The target is a MaoC-like dehydratase from Pseudomonadota.

Target sequence: MIFYEDLEIGMTRSFGGYEVTREEVIEFASKYDPQPFHLSDEAAAQTHFGKVSASGWHTCSMTMRMMVENMMNEKSAGLGSPGVDQLRWKKPVYPGDTLRCETKIIEKRRSASRPEMGIFKSRIRTFNQNDEIVLEMVSNALIRTREPGGTD

Starting nanobody, numbered sequentially along the chain: QVQLVESGGGLVQAGDSLRLSCAASGRTFSSYAMGWFRQALGKEREFVAVIKLFDGKTYYTDSVKGRFTISRDNAKNTVYLQMNSLKPEDTAVYYCAREVWQVRKNGPWRVKGTYWGQGTQVTVSS

Structure prediction before any mutation:
């Protein structure tokens, strides 16, 4: 099982191969972000996107899917996430793109008020097939300590 | 920190079968996918087969489809390559790899950095 003490600042992971389909782009936007340029090429042609593009929130969801698939067989003492910081949508995502994800642990600390818990931050970058960053953010995650009250 | 150990290579005749094994040991984090790659003498290392660990979906290079099967044993942290109907052109060093991703739809798979095993030789004589 992976605990707080097993995490190392600077540790990186690379994974993915998520194909963005037109059907998913329109389905997600119809439910959650029904701006016209996410729903049709005709509407998108009047914008800097040029053709239908995925909602930025859909790009977050596709990124989370890849992260879950990367971690699902991991025996981890993870406790969920209180949120993300510094979310940036760097470039549009289009049907036909293939996404991959890179993560890097940039910070870890023990909770002062809850000695059974630690917090770590990961820089998350999602790239398209041309190695261009489409999304960048810092995730915050909670994880159990192996030795509550220990030292770093 | 992670060790990948391949086994099951050898010298066989055309038409024979071999089963390669790759065991992961040491302190390991989960991977998105694991795979087999091969390198014939004087050639570039090429993708052979990949399995996604989340859903067990498999991918094969065209020259091995129908003959090779990748599988996994979750309890043993082991990935297998069953190689049937072997041909002389399958002769290569076979490498197990982790930290793999697909570059584009229907395209090759790539491996992060140094996450390879030592390799096992497969030689198929005519």
């Amino acid at each position: 099982m992976i605990f707080y003490e097993d995490l190392e600042i600077g540790m990186t992971r690379s994974f993915g191969g998520y194909e963005v389909t037109r059907e998913e782009v329109i389905e997600f936007a119809s439910k959650y972000d029904p701006q016209p340029f996410h729903l049709s090429d005709e509407a998108a042609a009047q914008t800097h996107f040029g053709k239908v593009s995925a909602s930025g929130w859909h790009t977050c969801s596709m990124t989370m899917r890849m992260m879950v698939e990367n971690m699902m067989n991991e025996k981890s003492a993870g406790l969920g996430s209180p949120g993300v910081d510094q979310l940036r949508w760097k470039k549009p995502v289009y049907p036909g793109d293939t996404l991959r994800c890179e993560t890097k642990i940039i910070e870890k600390r023990r909770s002062a008020s809850r000695p059974e818990m630690g917090i770590f931050k990961s820089r998350i970058r999602t790239f398209n097939q041309n190695d261009e960053i489409v999304l960048e953010m810092v995730s915050n995650a909670l994880i159990r300590t192996r030795e509550p009250g220990g030292t770093d | 920190q992670v060790q990948l150990v391949e086994s099951g290579g050898g010298l066989v005749q055309a038409g024979d079968s071999l089963r390669l094994s790759c065991a992961a040991s040491g302190r390991t984090f989960s991977s998105y996918a694991m795979g087999w790659f091969r390198q014939a003498l004087g050639k570039e290392r090429e993708f052979v087969a990949v399995i996604k660990l989340f859903d067990g979906k498999t991918y094969y290079t065209d020259s091995v489809k129908g003959r090779f099967t990748i599988s996994r044993d979750n309890a043993k942290n082991t990935v297998y390559l069953q190689m049937n109907s072997l041909k002389p052109e399958d002769t290569a060093v076979y490498y197990c790899a982790r930290e793999v991703w697909q570059v584009r739809k229907n395209g090759p798979w790539r491996v992060k950095g140094t996450y390879w095993g030592q390799g096992t030789q497969v030689t198929v004589s005519s």

Every structure and every change in binding described here is a computer prediction, not a measurement.

## Step 1: S30N+Y32N

We begin in CDR1. The binder's S30 touches the target's N73 and E74 and makes a backbone hydrogen bond to R13. Its neighbor Y32 lies against the target's F15, G16, E69 and N70, hydrogen bonding to the last two.

The variant scores far below the starting design and finds no reliable binding position. We cannot tell which swap is responsible, so the start remains our template, the design we build on.

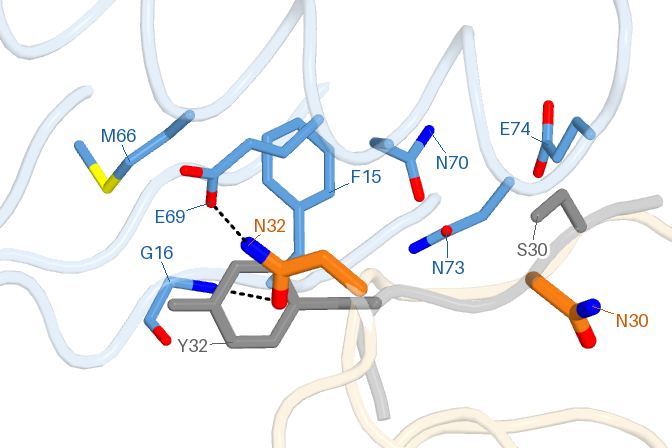
S30N+Y32N near the target's F15, E69, N70, N73 and E74, with old side chains gray, new ones orange and target residues blue. In every panel, a dashed line is a polar contact in that particular model; a bond that most other predictions lack is treated as absent in the text.

## Step 2: N106G

The binder's N106, in CDR3, makes no lasting contact with the target.

This swap is predicted to be advantageous, and it joins the template. The glycine makes no lasting contact either, but the binder's R104 gains a hydrogen bond to the target's N130. Glycine allows unusual backbone angles, which may help the loop settle.

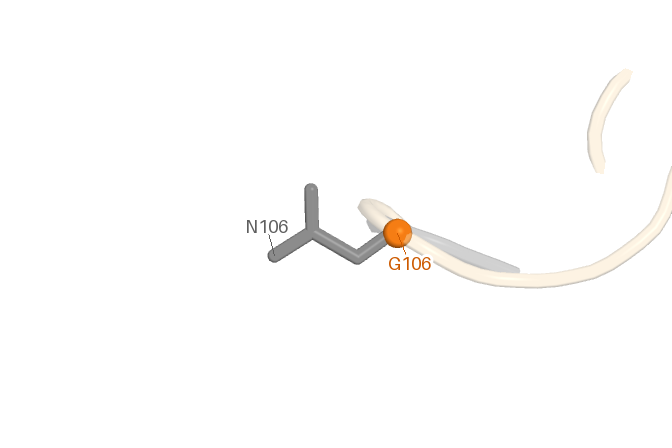
N106G, with no target residue near enough to draw.

## Step 3: Y32N+Q102M

The binder's Y32 still rests against the target's F15, G16, E69 and N70. In CDR3, Q102 shares a backbone-to-backbone hydrogen bond with the target's G16.

The variant is expected to be a stronger binder, and we keep both swaps. M102 preserves the backbone bond, while N32 only grazes the target's E69, N70 and N73. The binder's V103 now meets the target's T98 and R100, and its K52 trades a salt bridge with E69 for a hydrogen bond to the backbone of G17. The binder's R98 also escapes the like charge of the target's R13.

That resettling may explain the gain, though neither swap can claim it alone. Evidently, Y32N need not be damaging.

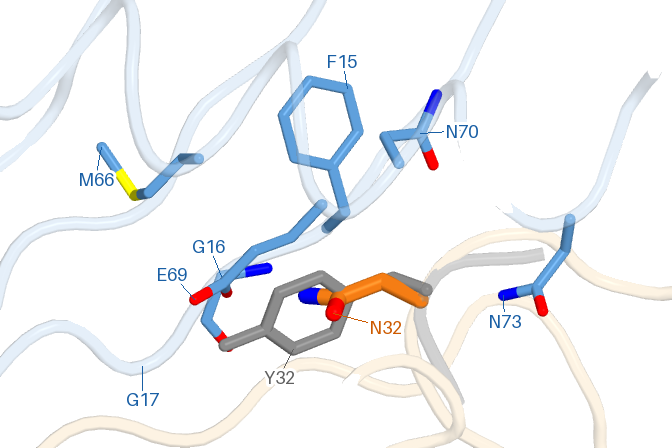
Y32N among the target's F15, G16, G17, E69, N70 and N73.

## Step 4: G56D

The binder's G56 sits in CDR2, with no stable hold on the target.

Aspartate is predicted to be tolerated, scoring about level with the template. It finds no steady partner, so its charge probably matters little. We keep glycine.

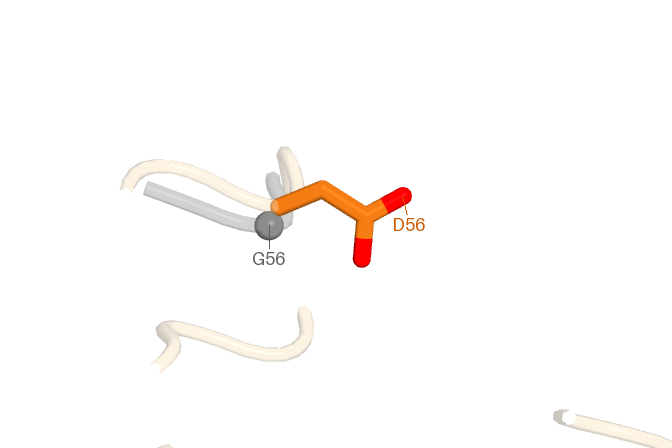
G56D, with no target residue in drawing range.

## Step 5: R27G

In CDR1, the binder's R27 has no consistent target contact.

The swap makes essentially no predicted difference and is not kept. Glycine stays clear of the target too. The binder's T28 and F29 pick up contacts with the target's I2 and E74, respectively, but extra contacts need not mean a better design.

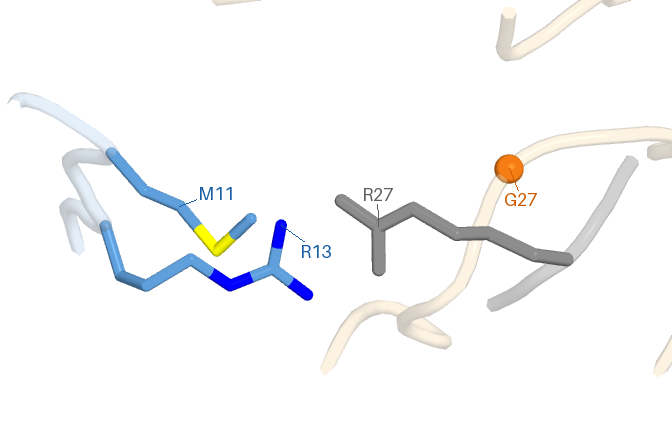
R27G near the target's M11 and R13.

## Step 6: R27G+L53F

Now the same swap at the binder's unengaged R27 comes with one in CDR2, where L53 just brushes the target's N73.

Together they score above the template, and both are carried forward. G27 remains unengaged, and F53 still only brushes N73. In CDR1, T28 meets the target's M11, F29 meets E74, and S30 hydrogen bonds to the backbone of N73. Since R27G alone was neutral, the gain presumably needs L53F, perhaps acting indirectly on how CDR1 sits.

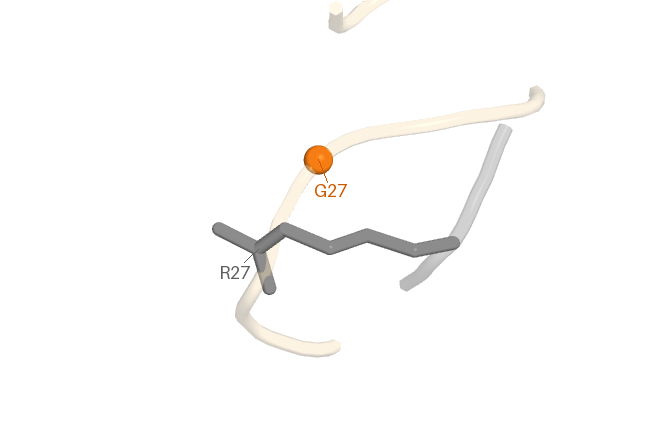
R27G, with the old binder overlaid on the new pose and no target residue near enough to draw.

## Step 7: R104K+R110E

Both of these arginines are in CDR3. R104 forms a salt bridge with the target's E19 and a backbone hydrogen bond to T98. R110 bridges to the target's D131 and hydrogen bonds to the backbone of Q129.

We expect a weaker binder, and the template stands. K104 keeps the salt bridge but loses the bond to T98, while E110 disengages. A glutamate is a poor partner for an aspartate, so the charge reversal is a plausible cause, though the lysine may contribute.

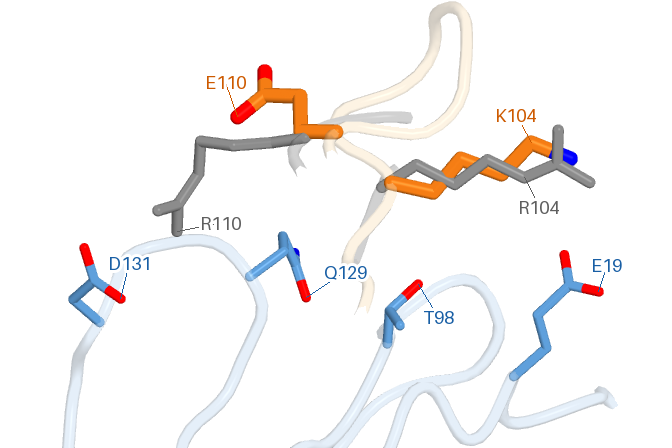
R104K+R110E beside the target's E19, T98, Q129 and D131.

## Step 8: V103Q

The binder's V103, in CDR3, nestles against the target's strand residues T98 and R100 and loop residue Q129.

Glutamine is predicted to be severely damaging, so valine stays. Q103 keeps the R100 contact and hydrogen bonds to the backbone of the target's N128, but gives up T98 and Q129. The binder's K52 also loses its bond to the target's G17. A compact nonpolar side chain seems to fit here in a way that a new hydrogen bond cannot replace.

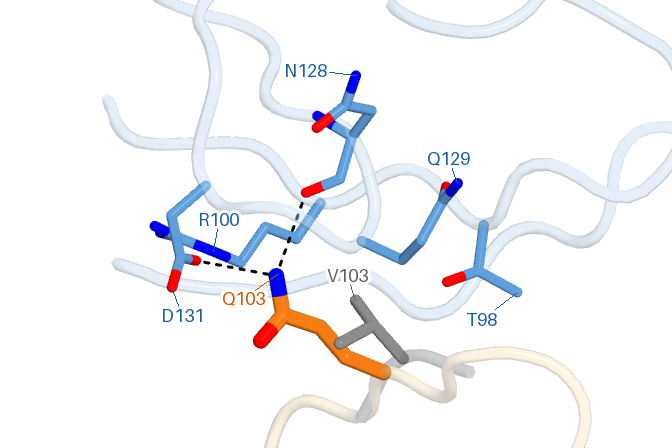
V103Q with the target's T98, R100, N128, Q129 and D131.

## Step 9: W101H+K105L

In CDR3, W101 covers the target's S14, F15, G16 and R100. K105 touches the target's G96 and Q129 and forms a salt bridge with D97, although it lies near the like-charged K51.

This pair scores far below the template and is dropped. H101 keeps the same neighbors and hydrogen bonds to S14, but offers a smaller ring. L105 sheds both the repulsion and the salt bridge, and the binder's R110 loses its bridge to the target's D131. Less buried surface and lost charge pairing could both contribute.

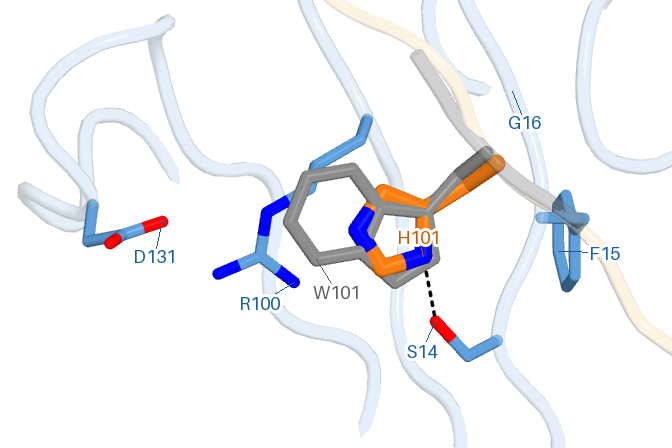
W101H with the target's S14, F15, G16, R100 and D131.

## Step 10: F54K+R104Y

The binder's F54, in CDR2, leans on a target helix at R65, E69 and M72. Its R104 holds the target's E19 and T98.

The variant is expected to be a much weaker binder and is set aside. No dependable pose emerges. One swap replaces a ring with a charge and the other removes a salt-bridging charge, so either might unseat the binder.

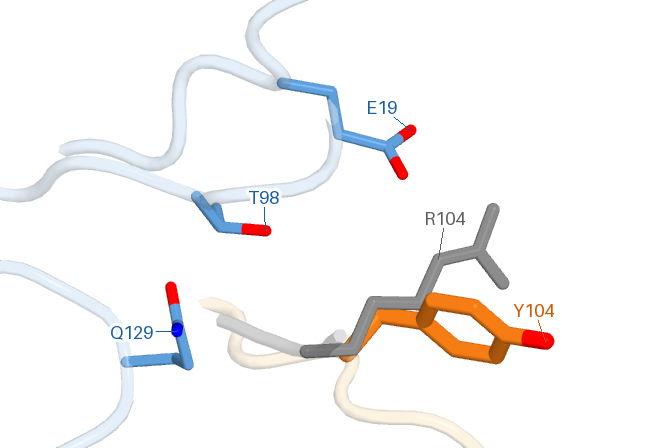
F54K+R104Y overlaid on the earlier pose, showing R104Y by the target's E19, T98 and Q129.

## Step 11: F53M+F54I

In CDR2, F53 skims the target's N73, while F54 lies across R65, E69 and M72.

The pair is predicted to be damaging, and both phenylalanines stay. M53 skims N73 much as before. I54 touches the target's M72 and N73 but no longer R65 or E69, and the binder's K52 loses its bond to G17. Isoleucine may cover the helix less well, although position 53 could share the blame.

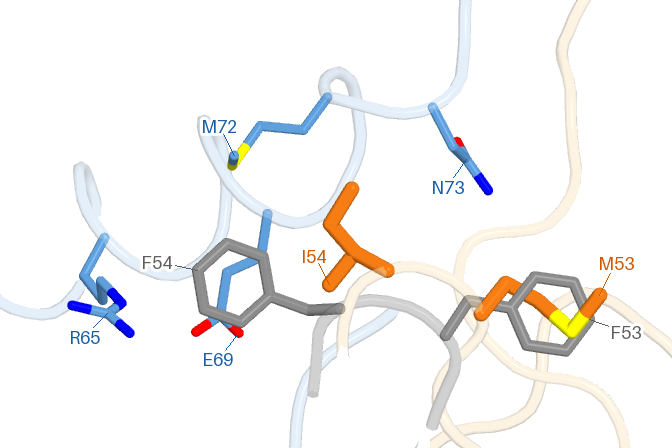
F53M+F54I against the target's R65, E69, M72 and N73.

## Step 12: E99M+T114Q

In CDR3, E99 lies against the target's R13 and S14 and hydrogen bonds to the backbone of S14. The binder's T114 has only a glancing contact with that serine.

The result falls far below the template, which we retain. Neither new residue holds the target, and the pose shifts, costing CDR1 contacts with the target's I2, L7 and M11. Glutamate's hydrogen bond may help position the binder, but this pair does not isolate it.

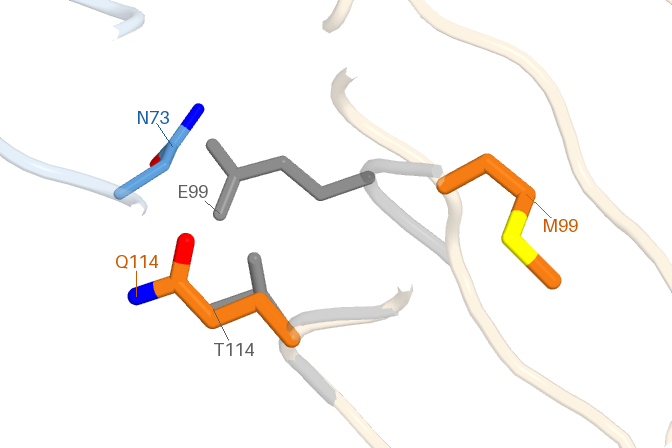
E99M+T114Q near the target's N73, with the old binder overlaid on the new pose.

## Step 13: S31T+W109R

The binder's S31, in CDR1, lightly touches the target's N73. W109, in CDR3, rests against the target's E19.

A far weaker binder is predicted, so neither swap is kept. T31 still makes only light contact. R109 forms a salt bridge with E19, and the binder's K52 forms one with the target's E69. But K52 loses its bond to G17, and the binder's N32 and S30 lose a bond to N70 and close contact with N73, respectively. The new charge pairs apparently cannot offset the lost fit, whichever swap disturbs it.

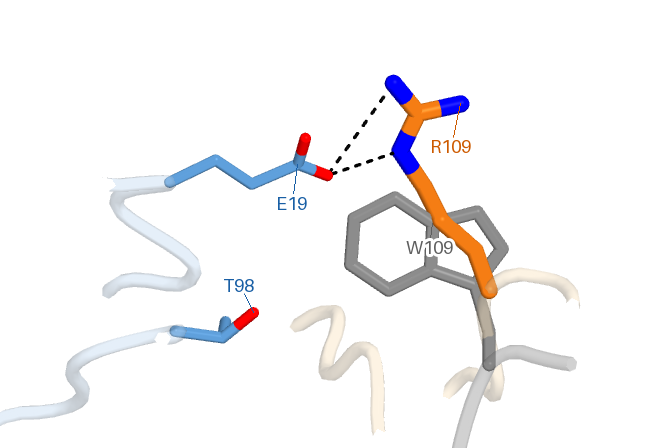
W109R beside the target's E19 and T98.

## Step 14: S30K

The binder's S30 sits against the target's loop residues N73 and E74, hydrogen bonding to the backbone of N73.

Lysine is predicted to be tolerated, with no real gain, so serine stays. K30 keeps those contacts and adds backbone hydrogen bonds to the target's R13 and E74. Preserving the fit at N73 may be enough to break even.

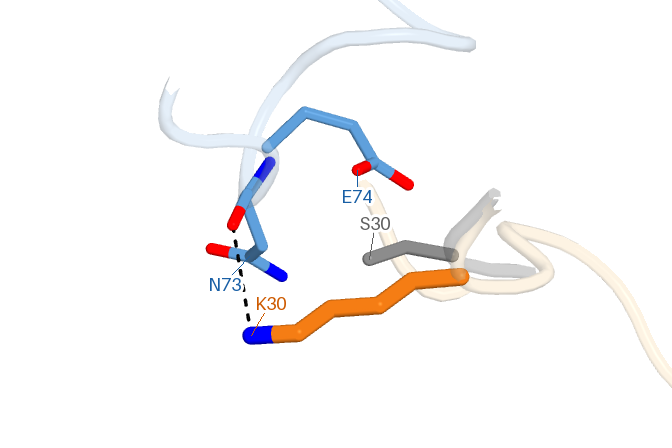
S30K next to the target's N73 and E74.

## Step 15: E99Y

Here the binder's E99, which contacts the target's R13 and bonds to the backbone of S14, changes by itself.

Tyrosine scores far below the template and is discarded. The complex has no well-defined pose. As with methionine earlier, the carboxylate is gone, suggesting that this spot beside an arginine favors an acidic hydrogen-bond acceptor.

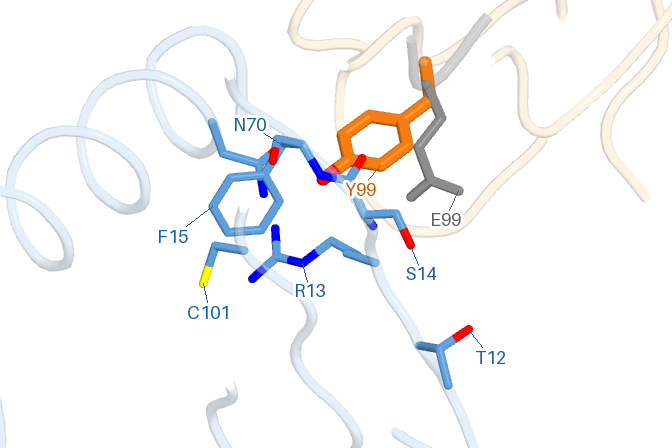
E99Y overlaid on the earlier pose, near the target's T12, R13, S14 and F15.

## Step 16: F54M

The binder's F54 spans R65, E69 and M72 on the target's helix.

With methionine we expect a weaker binder, so the template is unchanged. M54 keeps E69 and M72 but loses R65, which isoleucine also missed. A flat ring probably covers this patch better than an aliphatic chain.

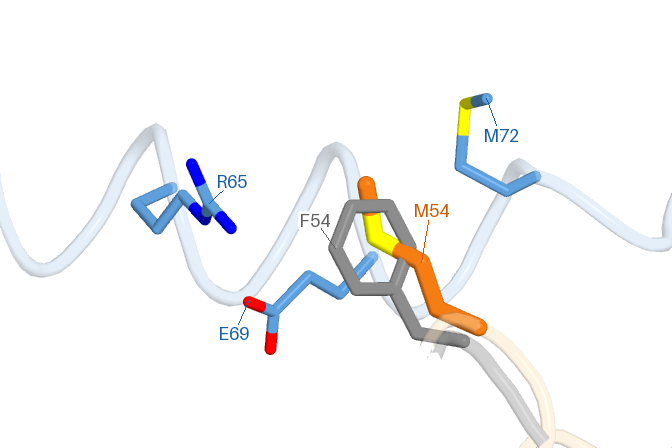
F54M against the target's R65, E69 and M72.

## Step 17: S31H+E99M

The binder's S31 lies at the fringe of the target's N73, and its E99 engages R13 and S14.

The combination is predicted to be highly damaging and is not adopted. No trustworthy pose is found. Histidine may crowd the interface, but every variant lacking E99 has fared badly, so losing that glutamate could be explanation enough.

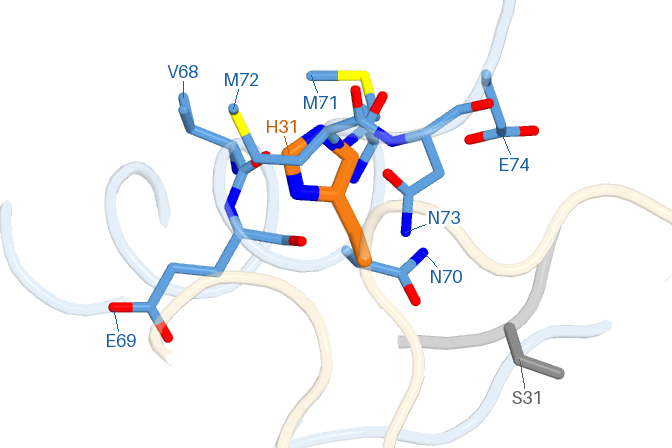
S31H+E99M overlaid on the earlier pose, showing S31H by the target's V68 through E74.

## Step 18: S30Q+V103G

The binder's S30 contacts the target's N73 and E74, while V103 fits against T98, R100 and Q129.

This variant scores well below the template, a large drop, and is not kept. Q30 holds E74 but lets go of N73, and G103 retains only a faint touch on T98. Given that V103Q alone was so costly, removing the valine is the likelier cause, though Q30 may add to it.

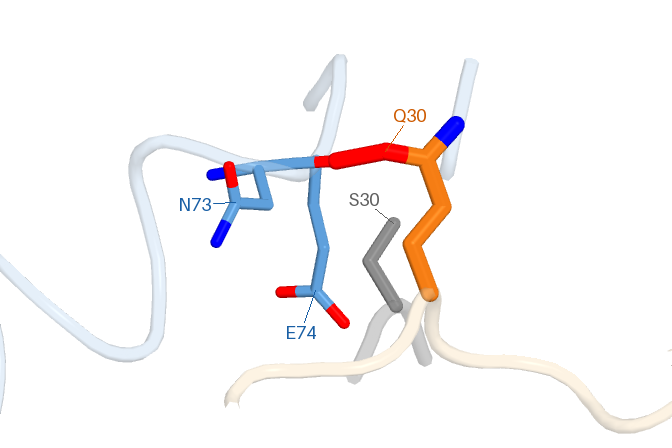
S30Q beside the target's N73 and E74.

## The design and its target

The best design is the template from step 6, carrying R27G+Y32N+L53F+Q102M+N106G. It is expected to be a much stronger binder than the start, and its interface is predicted with confidence.

Final sequence: QVQLVESGGGLVQAGDSLRLSCAASGGTFSSNAMGWFRQALGKEREFVAVIKFFDGKTYYTDSVKGRFTISRDNAKNTVYLQMNSLKPEDTAVYYCAREVWMVRKGGPWRVKGTYWGQGTQVTVSS

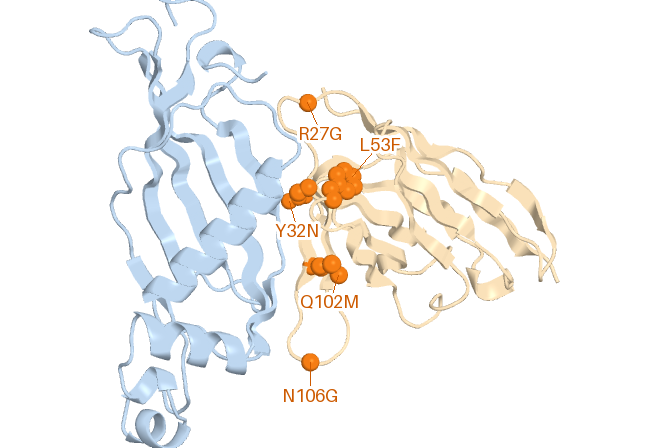
The whole final complex, with the target pale blue, the binder pale orange and side chains that differ from the start as orange spheres.

The predictions favor a binder whose CDR3 fits closely over the target's strands. Single swaps argue for an acidic E99 beside the target's R13 and S14, and a compact, nonpolar V103 against T98, R100 and Q129. Paired swaps suggest, less firmly, keeping the large rings of W101 over the target's S14 to G16 and W109 by E19. They also support positive charges at binder positions 104, 105 and 110, facing the target's E19, D97 and D131. Position 102 holds the target's G16 through its backbone, and glycine is favored at 106.

In CDR2, an aromatic F54 suits the target's helix, while K52 bonds to the backbone of G17. In CDR1, F29 lies among the target's I2, L7, M11, R13 and E74, with serine or lysine at 30 holding N73, and N32 bonding to N70. Binder positions 27 and 56 look permissive.

The predictions advise against replacing E99 or V103, removing the ring at 54, or giving up a close fit for an extra hydrogen bond or salt bridge.